Designing a minibinder for a tyrosine recombinase domain

How can one small protein suit a site that mixes nonpolar helical faces with clusters of positively charged arginines? That is the problem posed by this Tyr recombinase domain-containing protein from Actinomycetota. Our 64-residue binder meets it with two helices joined by an aspartate-rich loop. Structures and binding effects alike are computed, not measured, and may be mistaken.

Target sequence: MSVPYWLEASLEVSRYPLPPSPGGRTGRAGTVTAAAVRPFSAEELESAWGEWSGYSPVLADVLLVLARTGLRWSEARALTVGDANPERITVARSAREGGPVRCYPTRRVRGVPVETRVRPIVQRLLAGRDADEPLFATSLGEPLRRAPVLRRLNWPETGRGRRLQDLRHTAASLWLADGAAPAEVRAWLG

Starting binder: MKKISKTEFEPMRFLYAFMTMDAQYYANNGGDDDDDDDYYFSDEDWDKYFKYAREYFSKRFPVE

Predicted structure:
């Protein structure tokens, strides 16, 4: 499946300095660059997924779900089995590592579609589990933590120069490439 | 410069606005080791970034 020209142009423009933020303070030393925002293409994502799978098939599948659902890391940590079915994930809360669970007010709760590519993964994650268990869990049944995940996947070698937040950028990019309306993508991103 | 249709321009503007806004939020609020990412972008936040992205991209990619 070829990438639309406008998507290629958008990705190439990300090689340039970002425009000044209208509403935020400057980041660290005012040096936000285009290299800081690098979504995966669909082909790159599948290649990366294959490489991650060599380290951990379970964690590779988790990252693929993140790249196809646009979940924030803290939202993914807070997901339970009861929040998901094979067609949809309900995002109602976040959980920082070392911080409290934060429940969203009703107006900020959102549904995210589960696309065909990741539906079998979600189905497997749901099978035989209690509704209150973390959807993405360690072997001990606990929510995932960023550093152990990145270490297990050998991220310096396998991350392709990206950060985990680029998986959320990837979801936005891929949805738009597949023809989703910007308004739908905005609603799914939250 | 190549001209693009409005229907091609709008997804490009959206994507750049979103990625810029999201990256700027992380740069302002946590950096590499912080998972403080449970923010919500208001209509006003989106409008600000759409305006900046429109100005930036329209000079780079003229629209029909």
């Amino acid at each position: 499946m070829s990438v639309p020209y406008w998507l290629e142009a958008s990705l190439e423009v990300s090689r340039y300095p970002l425009p000044p933020s209208p509403g935020g303070r400057t980041g660290r030393a005012g040096t936000v660059t285009a290299a800081a925002v690098r979504p995966f293409s669909a082909e790159e994502l599948e290649s990366a997924w294959g490489e991650w799978s060599g380290y951990s098939p379970v964690l590779a599948d988790v990252l693929l779900v993140l790249a196809r659902t646009g979940l924030r890391w803290s939202e993914a940590r807070a997901l339970t089995v009861g929040d998901a079915n094979p067609e949809r994930i309900t995002v109602a809360r976040s959980a920082r590592e070392g911080g409290p669970v934060r429940c969203y007010p009703t107006r900020r709760v959102r549904g995210v579609p589960v696309e065909t590519r990741v539906r079998p993964i979600v189905q497997r994650l749901l099978a035989g589990r209690d509704a209150d268990e973390p959807l993405f869990a360690t072997s001990l049944g606990e929510p995932l933590r960023r550093a152990p995940v990145l270490r297990r996947l050998n991220w310096p070698e396998t991350g392709r120069g990206r950060r985990l937040q680029d998986l959320r950028h990837t979801a936005a990019s891929l949805w738009l490439a597949d023809g989703a309306a910007p308004a739908e993508v905005r609603a799914w991103l939250g | 410069m190549k001209k693009i249709s409005k229907t091609e321009f709008e997804p490009m503007r959206f994507l750049y606005a979103f990625m810029t806004m999201d990256a700027q939020y992380y740069a302002n609020n946590g950096g590499d080791d912080d998972d403080d990412d449970d923010y919500y972008f208001s209509d006003e936040d989106w409008d600000k970034y759409f305006k900046y992205a429109r100005e930036y991209f329209s000079k780079r990619f003229p629209v029909e």

Each trial changes the running best, initially this starting binder, and is compared with it.

Is F18K bad news for binding? Yes, predicted binding suffers greatly. The binder's Phe18, on the first helix, nestles among the target's Arg168, His169, Ala172 and Leu189. With lysine, no reliable bound arrangement emerges, plausibly because a positive charge fits poorly in a partly nonpolar pocket beside an arginine.

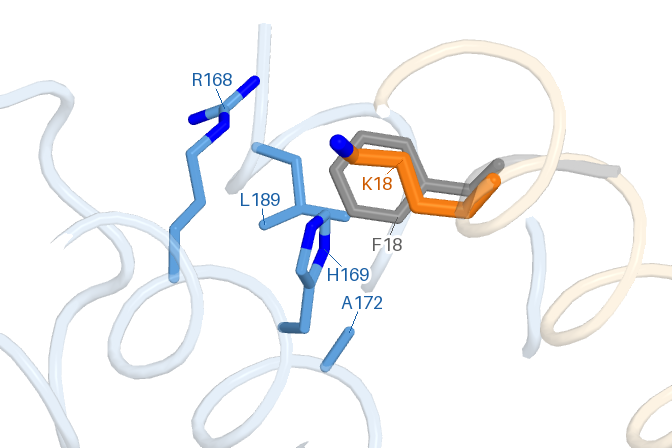
F18K beside target Arg168, His169, Ala172 and Leu189, with the old side chain gray, the new orange and target residues blue. Dashes in these pictures mark polar contacts in a single prediction; some don't hold up in repeat predictions, and the text doesn't count them.

Does the Y39F variant hold the target more tightly? Seemingly not; its modelled grip loosens. The binder's loop residue Tyr39 makes a backbone hydrogen bond to target Arg72, which phenylalanine only grazes. Binder Asp35 also loses target Glu97. Since only a hydroxyl is removed, the effect may be indirect, through the loop's shape.

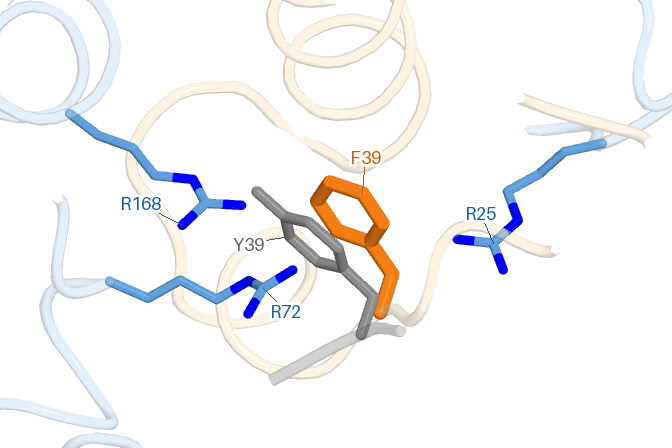
Y39F with target Arg25, Arg72 and Arg168.

In which direction do Y26R, D32G and Y40E push binding? Upward, by prediction. In the binder's loop, Tyr40 rests against target Arg108, whereas Glu40 forms salt bridges with both Arg107 and Arg108. Binder Gly32 gives up a salt bridge to target Arg163, and binder Arg26 still touches target Gln165 but brings like charge near Arg163. The glutamate looks helpful, though no change is isolated. All three enter the running best.

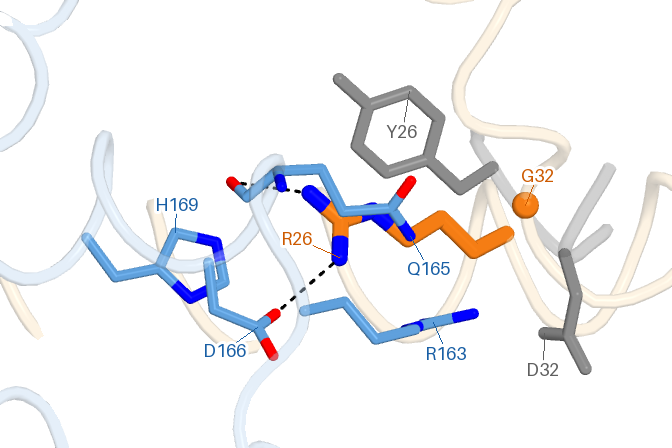
Y26R and D32G with target Arg163 and Gln165.

Weaker or stronger: the binder with F18A, E40T and F61Y? Much weaker, as computed. Binder Ala18 cannot fill the pocket by target Ala172 and Leu189, and binder Thr40 loses the new salt bridges. Either loss could outweigh the contact that binder Tyr61 adds with target Tyr5.

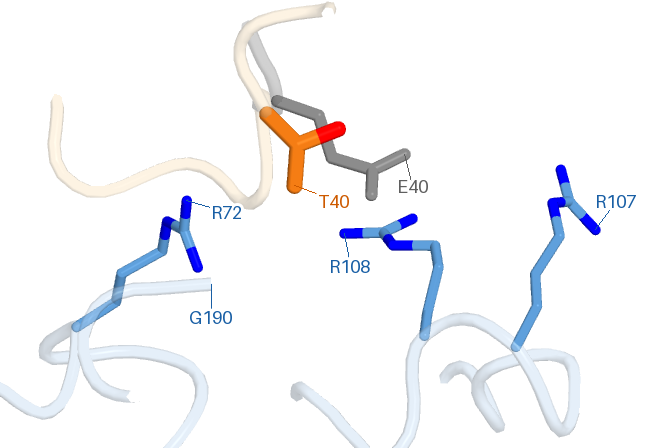
E40T with target Arg107 and Arg108.

Would you class binding with F14L, T20A and D38P as increased, decreased or unchanged? Sharply decreased, in the prediction. Binder Asp38 hydrogen-bonds to target Ser94 and pairs with Arg96 and Arg102; proline's uncharged ring does neither. On the binder's first helix, Leu14 falls short of target Arg186 and Leu189, while binder Ala20 still meets target Leu18. Lost charge and lost bulk may both matter.

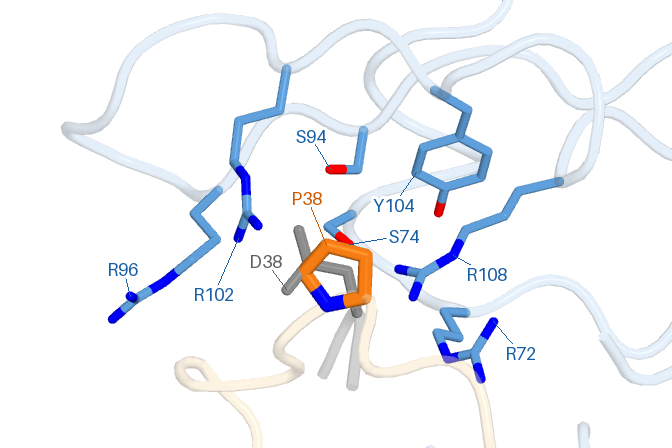
D38P with target Ser94, Arg96, Arg102 and Tyr104.

Do M12E, Y49L and F50W spell trouble? Yes, modelled binding suffers badly. Binder Met12 lies against target Trp6, but glutamate, which prefers water, does not. The binder shifts, and its Glu8 and Pro11 leave that ring too. On its second helix, Leu49 lacks tyrosine's hydrogen bond to target Ser21, and Trp50 reaching target Pro182 does not make up the difference.

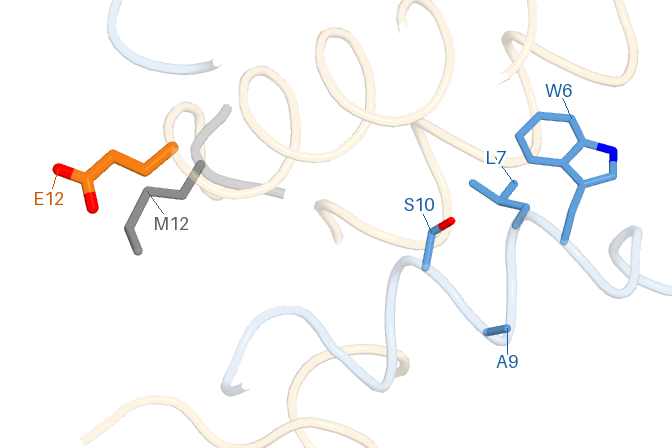
M12E with target Trp6, Leu7, Ala9 and Ser10.

Do M1L, E8V and F50Y tighten the hold? Apparently not; the predicted grip stays similar. Binder Val8 keeps target Trp6 and adds Pro4 and Leu7, while binder positions 1 and 50 contribute little contact either way. Extra nonpolar contact brings no evident gain here.

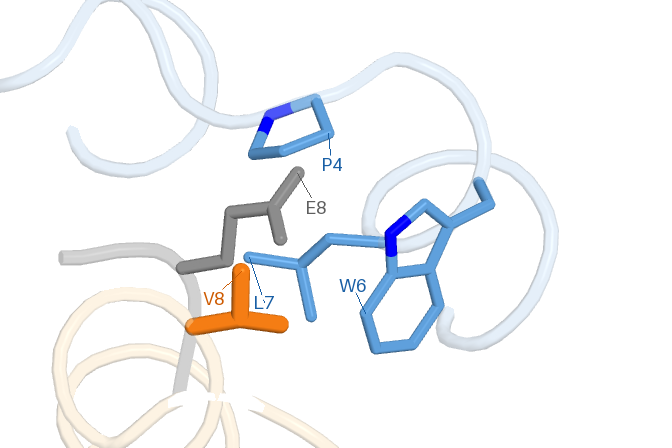
E8V with target Pro4, Trp6 and Leu7.

Which way do E10D, D35N and Y39L move binding? Far downward, as modelled. Neutralizing binder Asp35 removes its salt bridge to target Arg146, its hydrogen bond to target Glu97's backbone goes too, and binder Asp36 parts from target Arg96. Binder Leu39 keeps the backbone bond to target Arg72, and binder position 10 is peripheral, so suspicion falls on the lost loop charge, without proof.

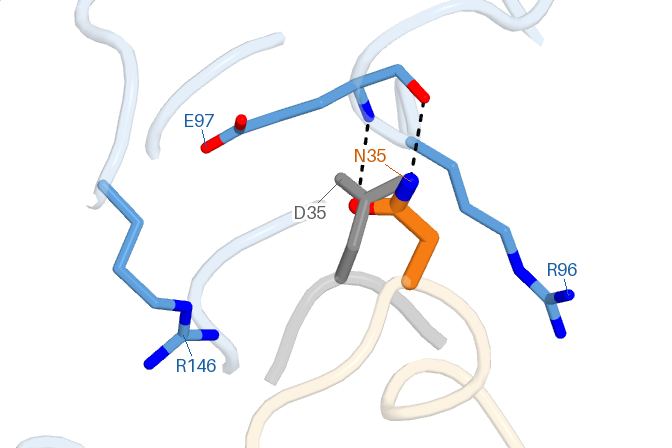
D35N with target Arg96, Glu97 and Arg146.

Is the binder weaker or stronger with D34W? Neither, by prediction. Binder Asp34 lies along target Arg146 and Gln165; tryptophan keeps both and adds Leu164. This loop position apparently needs no negative charge and has room for bulk.

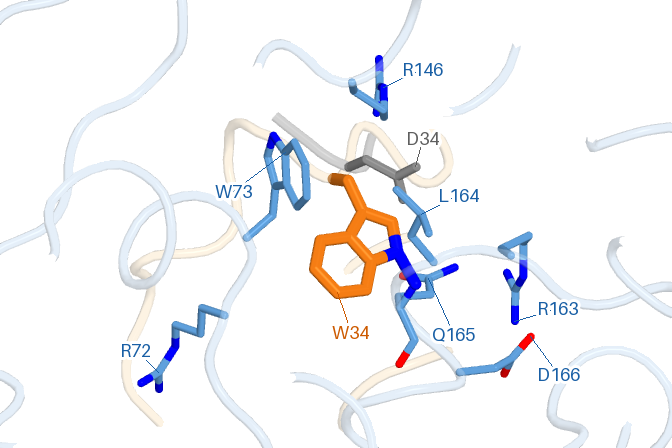
D34W with target Arg146, Leu164 and Gln165.

Do M19H, D34E and D38I leave binding increased, decreased or unchanged? Computed binding is greatly decreased. Binder Ile38 forfeits the salt bridges to target Arg96 and Arg102, and neighboring binder Asp37 loses hydrogen bonds to target Arg72 and Trp73. Binder His19 trades methionine's contacts with target Leu11, Ala36 and Pro39 for Val37 and a hydrogen bond to His169, while binder Glu34 disengages. Losing the binder's Asp38 is again suspect, though not isolated.

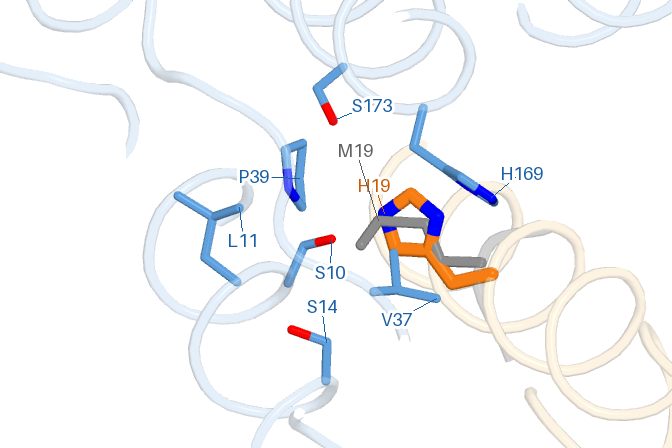
M19H with target Leu11, Val37, Pro39 and His169.

Are L15A, F18Y and A23H bad news? No, the predicted news is neutral. Binder Tyr18 keeps a ring in the pocket and hydrogen-bonds to target Arg168. Binder Ala15 surrenders leucine's close fit against target Ala172, Ser173 and Leu176, while binder His23 gains target Val32 and Val37. Gains and losses may cancel.

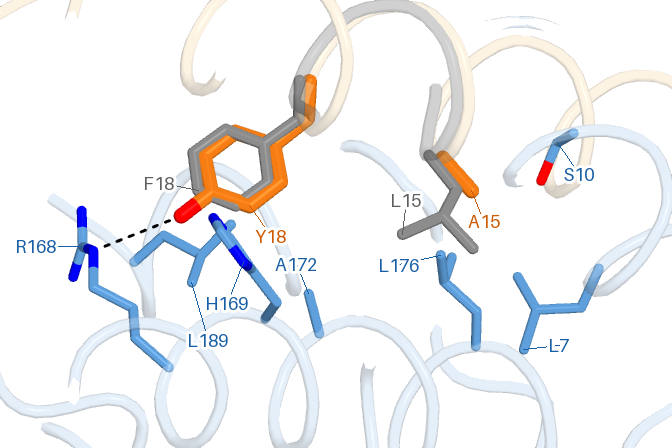
F18Y and L15A with target Arg168, Ala172 and Leu176.

Does the variant with M1R, E8K and Y49R cling more tightly? Seemingly not; its computed grip slackens. Binder Lys8 moves from target Trp6 to Tyr5, and binder Arg49 exchanges the hydrogen bond to target Ser21 for contact with Pro19. Binder position 1 stays unengaged. Added positive charge may suit this arginine-rich target poorly, but the contacts do not settle the cause.

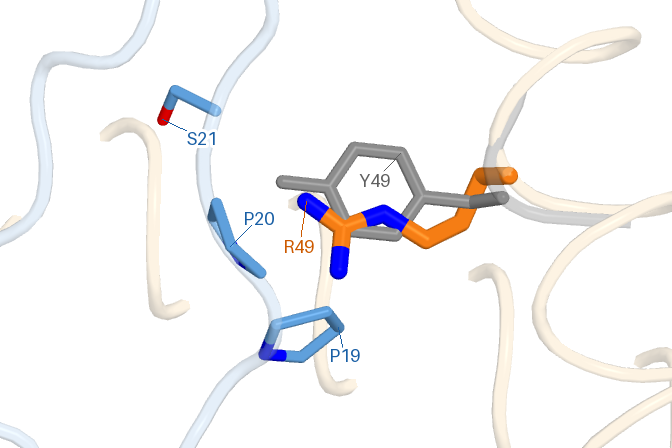
Y49R with target Pro19, Pro20 and Ser21.

Where do E10Q, Q24I and D34E push binding? Nowhere much; the prediction stays put. Binder Ile24 adds target Leu18, and binder Glu34 now forms a salt bridge with target Arg146. The binder's Gln10 remains marginal and its Glu8 slips off target Trp6. A new salt bridge does not guarantee a net gain.

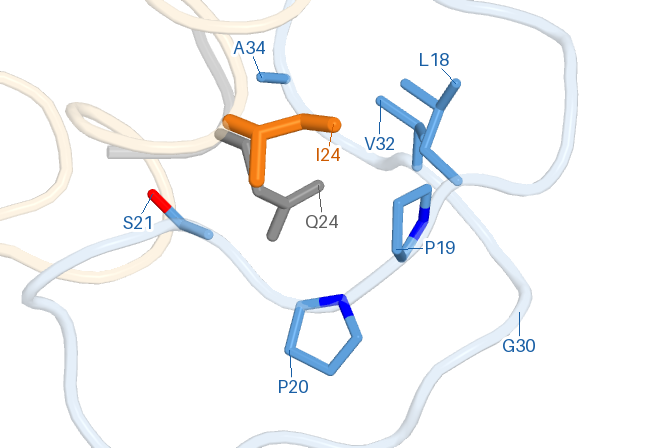
Q24I with target Leu18 and Ser21.

Weaker or stronger with D34V, Y39H and Y49F? Neither, as modelled. Binder Val34 loses steady contact, but binder His39 preserves the backbone bond to target Arg72, and the loop gains backbone bonds to target Ser74. Binder Phe49 leans on target Ser21 without a hydrogen bond, suggesting that bond is dispensable.

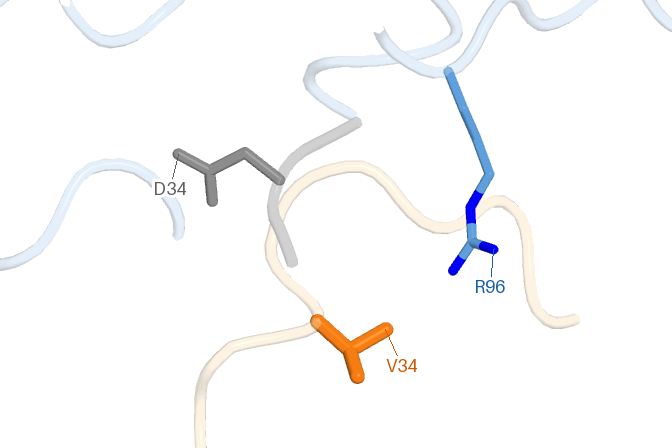
D34V with target Arg96, the old binder overlaid on the new pose.

How would you classify binding after P11K: increased, decreased or unchanged? Increased, the prediction says. Binder Pro11 touches target Trp6 and Leu176. Lysine keeps both, reaches Pro182 and hydrogen-bonds to Leu176's backbone, although binder Gln24 leaves target Ser21. A long hydrocarbon stem with a polar tip seems to suit this spot, and removing proline may steady the first helix. The change joins the running best.

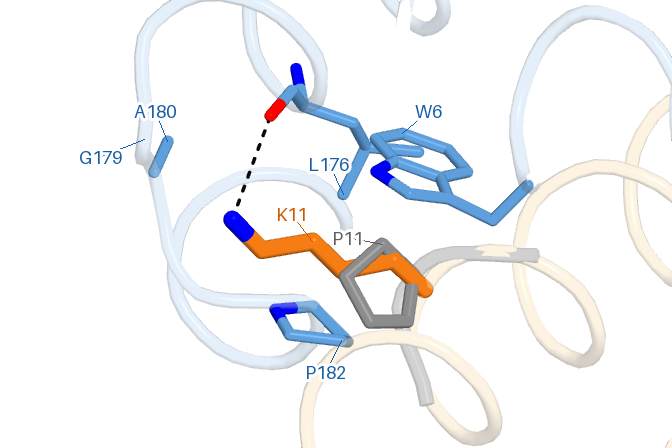
P11K with target Trp6, Leu176 and Pro182.

Is it bad news to make K11I, F14M and D33Y? Yes, expected binding suffers heavily. Binder Ile11 lacks lysine's hydrogen bond and its contact with target Pro182. Binder Met14 touches target Leu176 but, like leucine earlier, loses Leu189, and binder Tyr33 finds no stable partner where aspartate had only faint ones. The helix changes are the likelier causes, but cannot be separated.

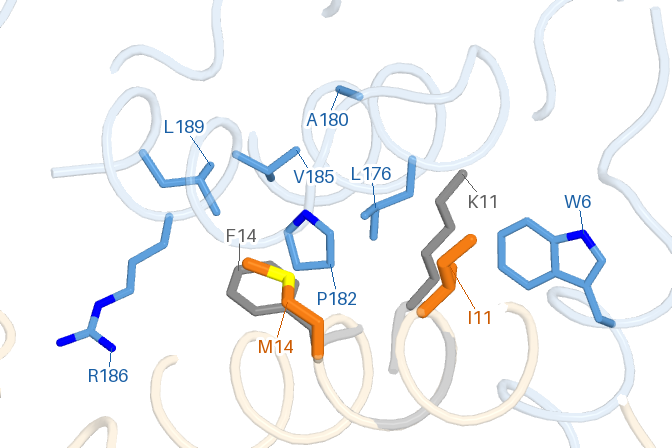
F14M and K11I with target Trp6, Leu176, Pro182 and Leu189.

The best design overall carries P11K, Y26R, D32G and Y40E. It is predicted to bind better than the start, with a confidently modelled interface.

Final binder: MKKISKTEFEKMRFLYAFMTMDAQYRANNGGGDDDDDDYEFSDEDWDKYFKYAREYFSKRFPVE

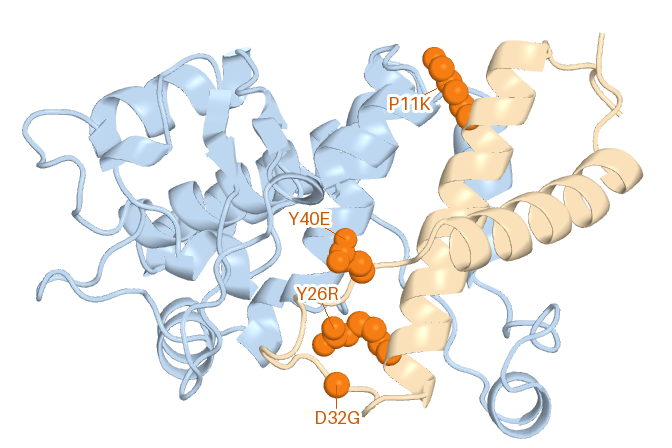
The final complex, with the target pale blue, the binder pale orange and side chains that differ from the start as orange spheres.

So what does this target want? On the binder's first helix, the predictions favor an aromatic ring at 18, against target His169, Ala172 and Leu189, and lysine at 11, reaching target Leu176's backbone. With less certainty, because the changes come in groups, they favor phenylalanine at 14 and methionines at 12 and 19 for nonpolar contact.

In the binder's loop, they favor keeping aspartates at 35 through 38 and placing glutamate at 40, facing the target's arginines and serines, with tyrosine or perhaps histidine at 39. Binder position 34 is permissive. The predictions argue against lysine at 18 and phenylalanine at 39, and warn against shrinking the rings at 14 and 18, putting a charge at 12, or stripping the charge from 35, 38 or 40.